# Fitting a nanobody to IscX

An arginine on a loop of the FeS assembly protein IscX is this site's most distinctive residue: it offers the nanobody's CDR3 a positive charge, hydrogen-bond donors and a long stem to lean on.

IscX, the target: MNHFEPPIKWSDHEDIAMALYEKFGDDFSEAKIYRIRFTELLEWVLSLPNFEGTREQSTEGHLEQIQAKWVYEWRDNQ

The starting nanobody: EVQLLESGGGEVQPGGSLRLSCAASGFTFSDEPMSWYRQAPGKQREWVSTISKSGNTVYAESVKGRFTISRDNAKNTLYLQMSSLRAEDTAVYYCAKITDSDYGVGEEDLYYWGQGTLVTVKP

This is the structural model for those sequences.
């Protein structure tokens, strides 16, 4: 079965966060999510399937939004 | 209390392989994501790899394709299989667990760390 979802870009903060939650689930609670260093989070986002952004396009603003959306995703599934 | 004890470090030739181990106690190992970090002399500690409780893995770009993180939950042990080693891999390698709260470690640490095991890749 082919995967038909559109590619994920740096501005797609909610989609990135959903992918991170799918990968890590309850391993990362709210407190743990906020402790992830941006240099690690960057590499985790770059490793997501269907992610088509580049390292050079990343910003701290993107990473901050992804982290916040990931916390919301975790909360929504408790 | 959380205890993490790394082993398996040593001297190796370029292109060689080593397997690092981390014996964990004082927490429910199977419920936690676990990480490897390394610190070369004079450099900041850097993230190497993380494994989720269900076995999903992520790697730093510098080690991708050469290092494999794994876990054995029955033995409470985290592993790092290192291959195609290079001089830049020379470092003290640390097993790490991220804390759940500010009470987990003092203000200077957001992780529980082991004592480290030295890996030296000789020229």
């Amino acid at each position: 079965m082919n995967h038909f979802e559109p590619p994920i870009k740096w501005s797609d903060h909610e989609d990135i966060a959903m992918a991170l939650y799918e990968k890590f689930g309850d391993d990362f609670s709210e407190a743990k999510i906020y402790r992830i260093r941006f240099t690690e989070l960057l590499e985790w986002v770059l490793s997501l399937p269907n992610f088509e952004g580049t390292r050079e396009q990343s910003t701290e603003g993107h990473l901050e939004q992804i982290q916040a959306k990931w916390v919301y995703e975790w909360r929504d599934n408790q | 209390e959380v205890q993490l004890l790394e082993s398996g470090g040593g001297e190796v030739q370029p292109g060689g392989s080593l397997r690092l181990s981390c014996a964990a106690s004082g927490f429910t190992f199977s419920d936690e994501p676990m990480s490897w970090y390394r610190q070369a002399p004079g450099k900041q500690r850097e993230w190497v790899s993380t494994i989720s409780k269900s076995g999903n893995t992520v790697y730093a770009e510098s080690v991708k394709g050469r290092f494999t993180i794994s876990r054995d939950n029955a033995k409470n042990t985290l592993y790092l299989q290192m291959s195609s080693l290079r001089a830049e891999d020379t470092a003290v390698y640390y097993c790490a667990k991220i804390t759940d709260s500010d009470y987990g470690v003092g203000e200077e640490d957001l992780y529980y760390w082991g004592q480290g095991t030295l890996v030296t890749v000789k020229p």

All structures and binding effects here are computed predictions, and none is measured. Numbering runs sequentially along each chain, not by an antibody scheme. Each round mutates the template, the best design so far, and only predicted improvements carry forward.

## The aromatic patch and the arginine loop

Binder T50 rests against target W44. Is binding up, down or flat after T to P at position 50?

Down, the prediction says, and the complex cannot be modelled reliably. Proline lacks a backbone NH and may distort the strand facing W44.

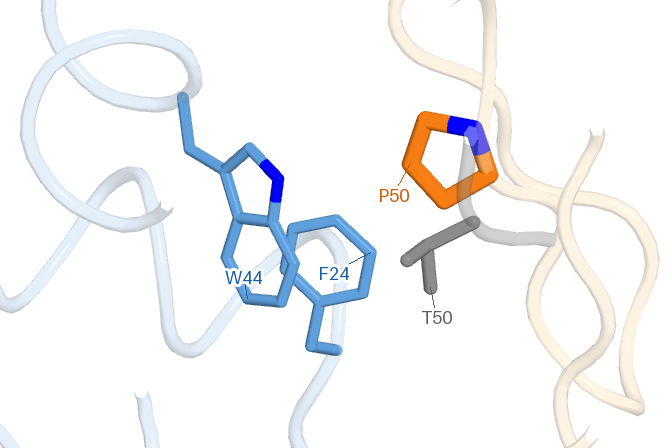
T to P at position 50 near target F24 and W44, with the old side chain gray, the new one orange and target residues blue. In every panel, a dashed line is a polar contact in that particular model; some don't hold up in repeat predictions, and the text doesn't count them.

The backbone of binder S101 hydrogen-bonds to target R35. Does S to D at position 101 make the nanobody attach better?

No, it is predicted to attach about as before. That bond persists, and binder Y59 gains a backbone bond to target S47. Aspartate forms no salt bridge, so its charge probably goes unused.

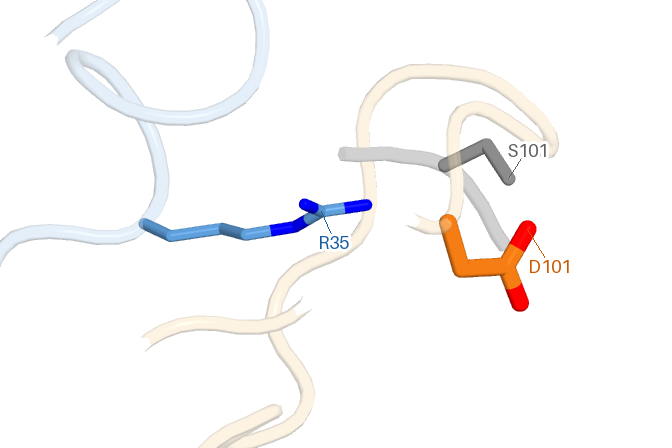
S to D at position 101, with target R35.

Binder P33 touches target D27 and F28, while binder S52 touches target F24. How does binding change with P to A at position 33 plus S to D at position 52?

The pair erodes predicted binding and leaves the docking uncertain. Aspartate may repel target D27, or alanine may pack too loosely.

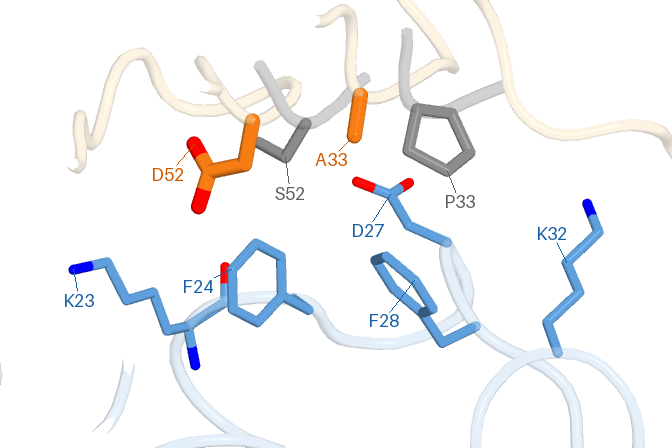
P to A at position 33 and S to D at position 52, with target F24, D27 and F28.

Binder V58 lies against target K23, F24 and W44, and binder P33 against target D27 and F28. What should P to W at position 33 plus V to Y at position 58 do?

They are expected to diminish binding. No dependable arrangement emerges; either large ring could crowd an already occupied surface.

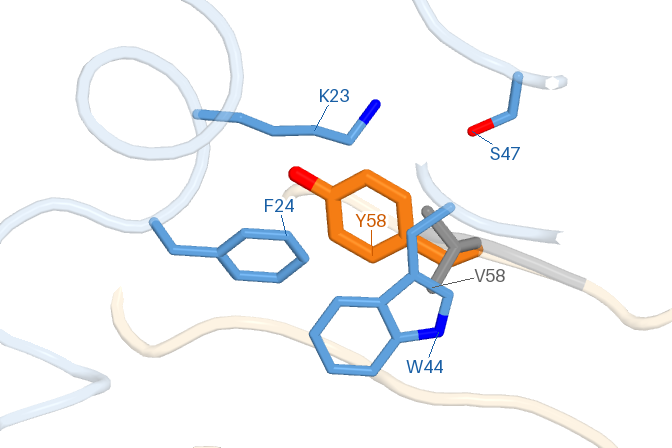
V to Y at position 58, overlaid on the template's pose, with target K23, F24, W44 and S47.

Binder V105 has no lasting contact with IscX. Does V to L at position 105 make binding poorer?

No, computed binding is comparable. Leucine finds no regular partner either, which likely explains the indifference.

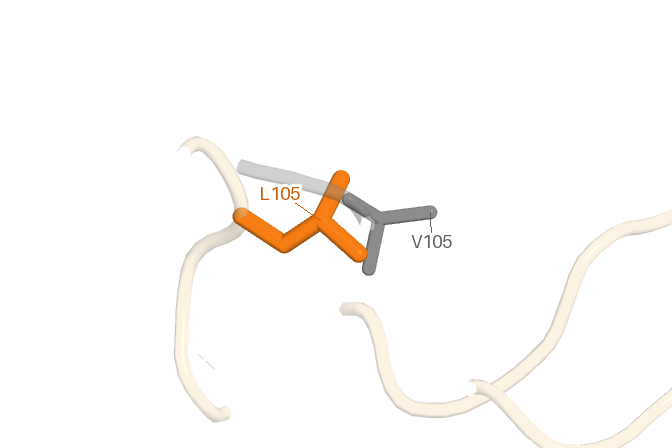
V to L at position 105, with no target residue near enough to draw.

## The CDR2 tip and the charged contacts

Binder N56 touches target K23 and hydrogen-bonds to its backbone. Up, down or flat after N to A at position 56?

Predicted binding is up, and A56 enters the template. It settles against target F24. Binder S52 now touches and hydrogen-bonds to target D27, binder K53 loses its backbone bond there, and binder P33 shifts from D27 to target K32. Nonpolar contact with F24 seems worth more than asparagine's bond.

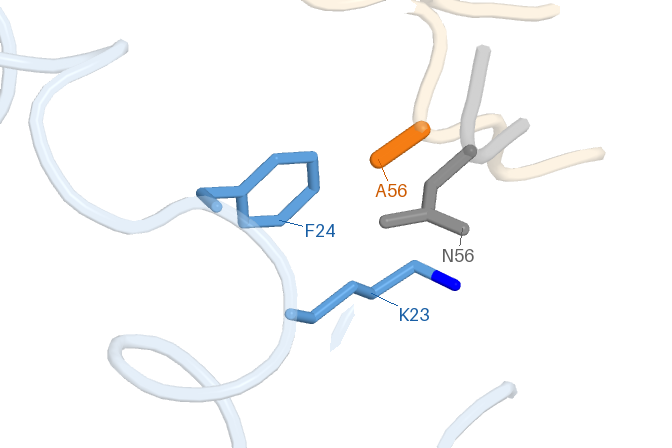
N to A at position 56, with target K23 and F24.

Binder E32 forms a salt bridge with target K32; binder Y111 touches target R37 and hydrogen-bonds to target E40. Is attachment better with E to Q at position 32 and Y to W at position 111?

No, the modelled nanobody attaches less well. Q32 makes only a hydrogen bond to K32, and W111 merely grazes target R35 and E40. The previous round's shifts at binder positions 33, 52 and 53 reverse. Losing either the charge or the hydroxyl could be responsible.

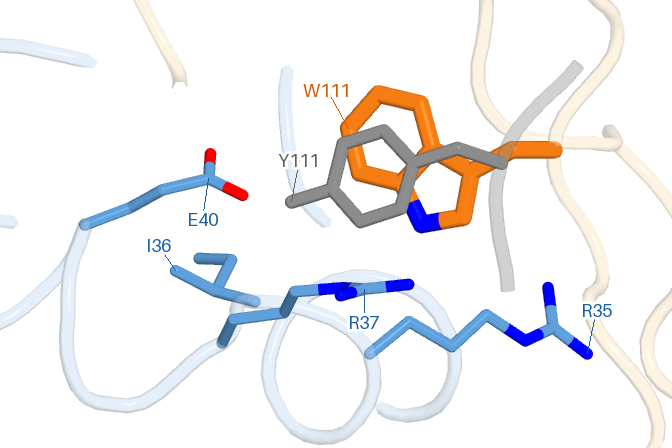
Y to W at position 111, with target R35, I36, R37 and E40.

Target R35 meets both the backbone of binder S101 and the side chain of binder L110. How do S to Y at position 101 and L to E at position 110 change binding?

They erode it in the prediction. Both contacts survive, E110 pairs with target R37, and binder K53 regains its backbone bond to target D27. However, binder S54 loses a bond to D27 and binder A56 leaves target F24, losses that may outweigh the gains.

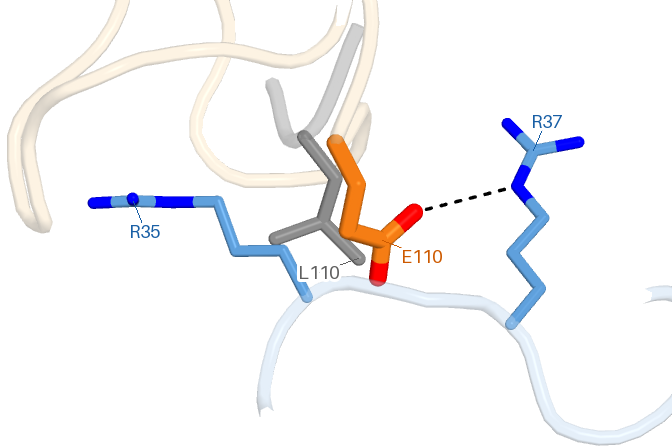
L to E at position 110, with target R35 and R37.

Binder T99 hydrogen-bonds to target R35. What is the expected effect of T to Q at position 99?

Essentially none is expected. Binder Q99 and D100 bond to that arginine through their backbones, perhaps compensating for threonine's bond.

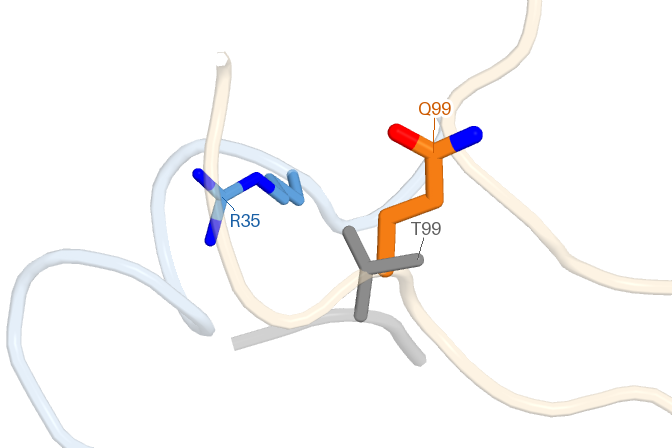
T to Q at position 99, with target R35.

Binder A56 sits against target F24. Does A to K at position 56 make binding poorer?

No, it is predicted to be stronger, and K56 joins the template. Lysine touches target K23 and F24 and forms a salt bridge with target D27. Its nonpolar stem and charged tip appear to suit a ring beside an acid.

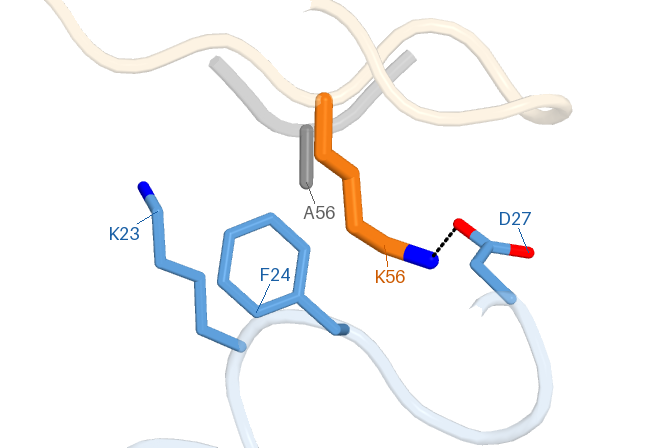
A to K at position 56, with target K23, F24 and D27.

## Around target R37 and E40

Binder S35 hydrogen-bonds to target E40. Up, down or flat after S to R at position 35?

Flat, by prediction, so serine stays. Arginine touches E40 and pairs with its charge, but binder Y111 loses its bond to the backbone of target R37, possibly cancelling the benefit.

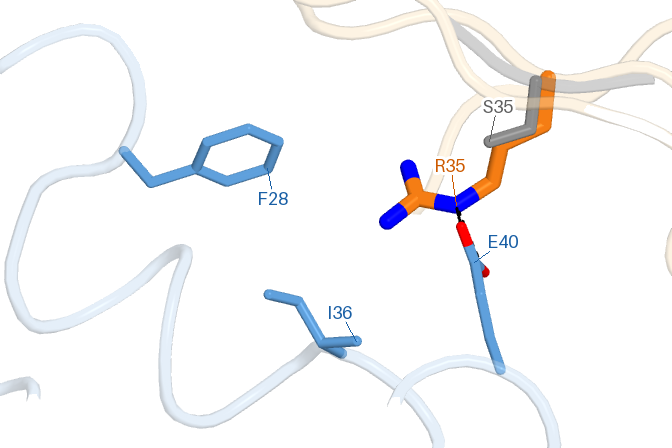
S to R at position 35, with target F28, I36 and E40.

Binder E107 has no consistent partner, while binder Y111 lies against target R37 and bonds to its backbone and to target E40. Is attachment better with E to I at position 107 and Y to I at position 111?

No, it is computed to be weaker. Both isoleucines touch R37, but tyrosine's hydrogen bonds vanish, as do those from binder S35 and T50 to E40. Nonpolar contact apparently cannot replace this polar network.

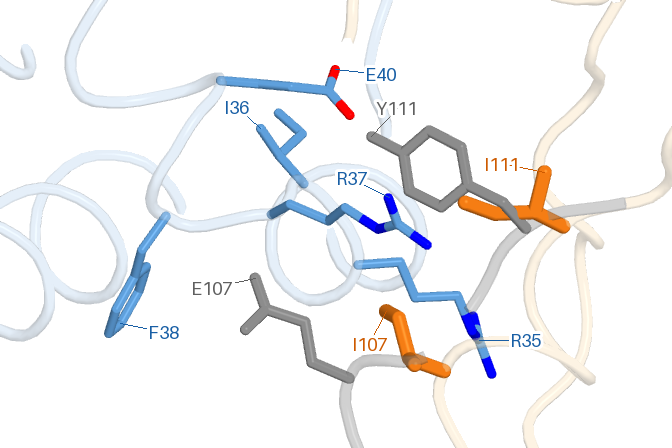
E to I at position 107 and Y to I at position 111, with target R35, R37 and E40.

Binder E32 pairs with target K32, and binder L110 leans on target R35. How do E to D at position 32 and L to W at position 110 change binding?

They boost predicted binding, and both are kept. Each retains its partner, while binder I98 reaches target I36 and binder D109 forms a salt bridge with target R37. The shorter acid may draw the surfaces together, or the broad ring may cover the arginine better; their contributions cannot be separated.

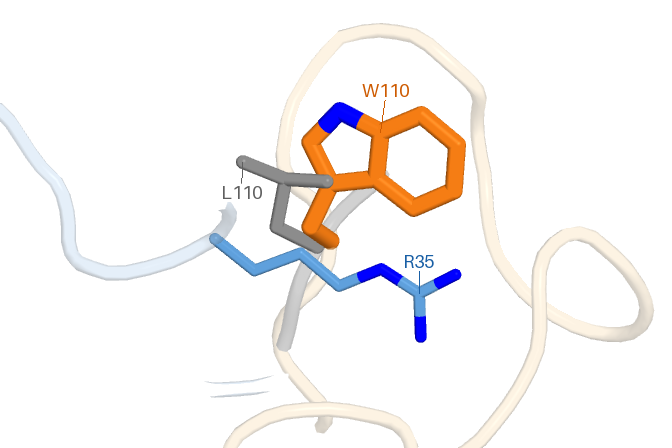
L to W at position 110, with target R35.

## Across the site, from target F24 to E40

Binder K56 touches target K23 and F24 and pairs with target D27. What should K to S at position 56 do?

It is expected to diminish binding sharply. Serine only bonds to the K23 backbone, and binder S35, W47 and T50 lose their bonds to target E40. Like asparagine, serine misses F24, suggesting that this position rewards nonpolar contact, ideally with a positive charge.

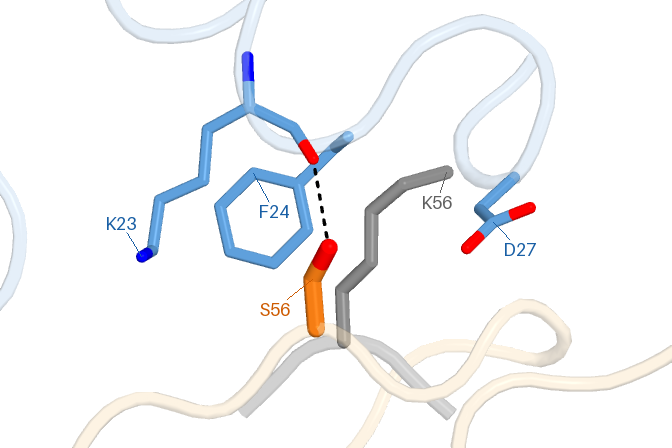
K to S at position 56, with target K23, F24 and D27.

Binder I98 nestles among target K32, R35 and I36. Does I to L at position 98 make binding poorer?

Yes, far poorer in the prediction. Leucine keeps K32 and R35 but misses I36. Branching probably matters, although that lost contact hardly explains so large a drop.

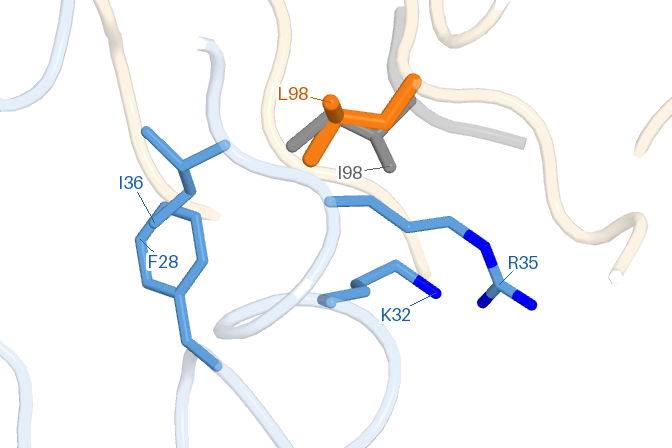
I to L at position 98, with target F28, K32, R35 and I36.

Binder S35 bonds to target E40, and binder Y103 makes no persistent contact. Up, down or flat after S to R at position 35 with Y to E at position 103?

Predicted binding is up, and both mutations are kept. The arginine forms a salt bridge with E40, while E103 has no stable partner. Binder S52 gains contact with target F28, and binder P33 leaves target K32. Arginine alone is neutral on an earlier template, so the gain may reflect E103, the changed template or their combination with it; the contacts do not settle this.

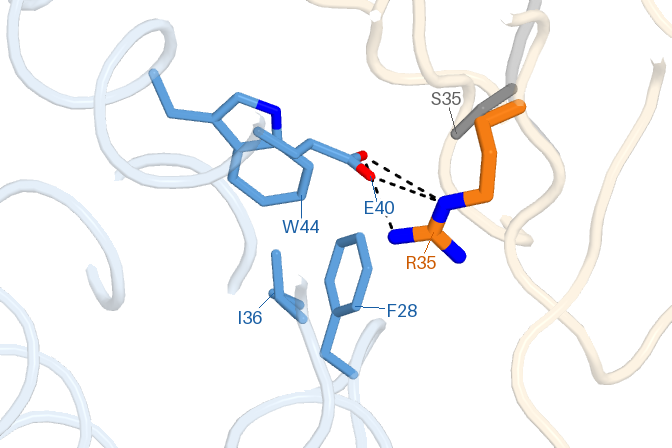
S to R at position 35, with target F28, I36, E40 and W44.

## The whole interface

The best design carries D32, R35, K56, E103 and W110. Its complex is modelled with confidence, and it is predicted to bind far better than the starting nanobody.

Its sequence: EVQLLESGGGEVQPGGSLRLSCAASGFTFSDDPMRWYRQAPGKQREWVSTISKSGKTVYAESVKGRFTISRDNAKNTLYLQMSSLRAEDTAVYYCAKITDSDEGVGEEDWYYWGQGTLVTVKP

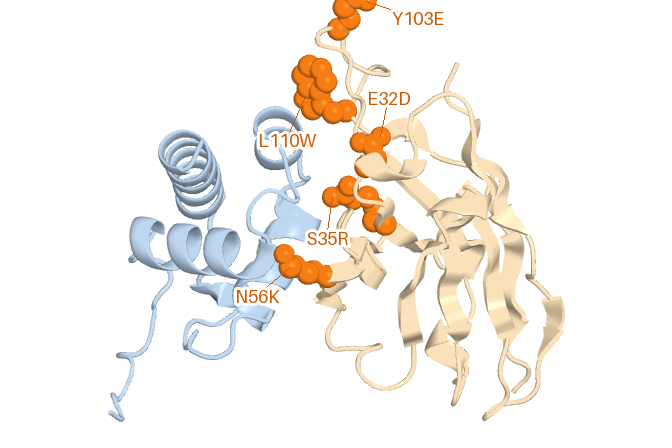
The final complex, with IscX pale blue, the nanobody pale orange and mutated side chains as orange spheres.

What does IscX want from a binder?

The predictions favor lysine at binder position 56, spanning target F24 and D27, and isoleucine at 98, reaching target I36. They favor hydrogen-bond donors around target E40, including binder Y111, and acids facing the target's basic residues: binder D32 and D100 at K32, D102 at R35, and E108 and D109 at R37. Binder D32 with W110, and R35 with E103, are supported only as pairs.

They disfavor proline at binder position 50, serine at 56 and leucine at 98. Paired mutations also suggest caution about replacing binder P33, S52, V58 or Y111, or removing the charge at 32. An added salt bridge need not improve predicted binding when existing contacts are lost with it.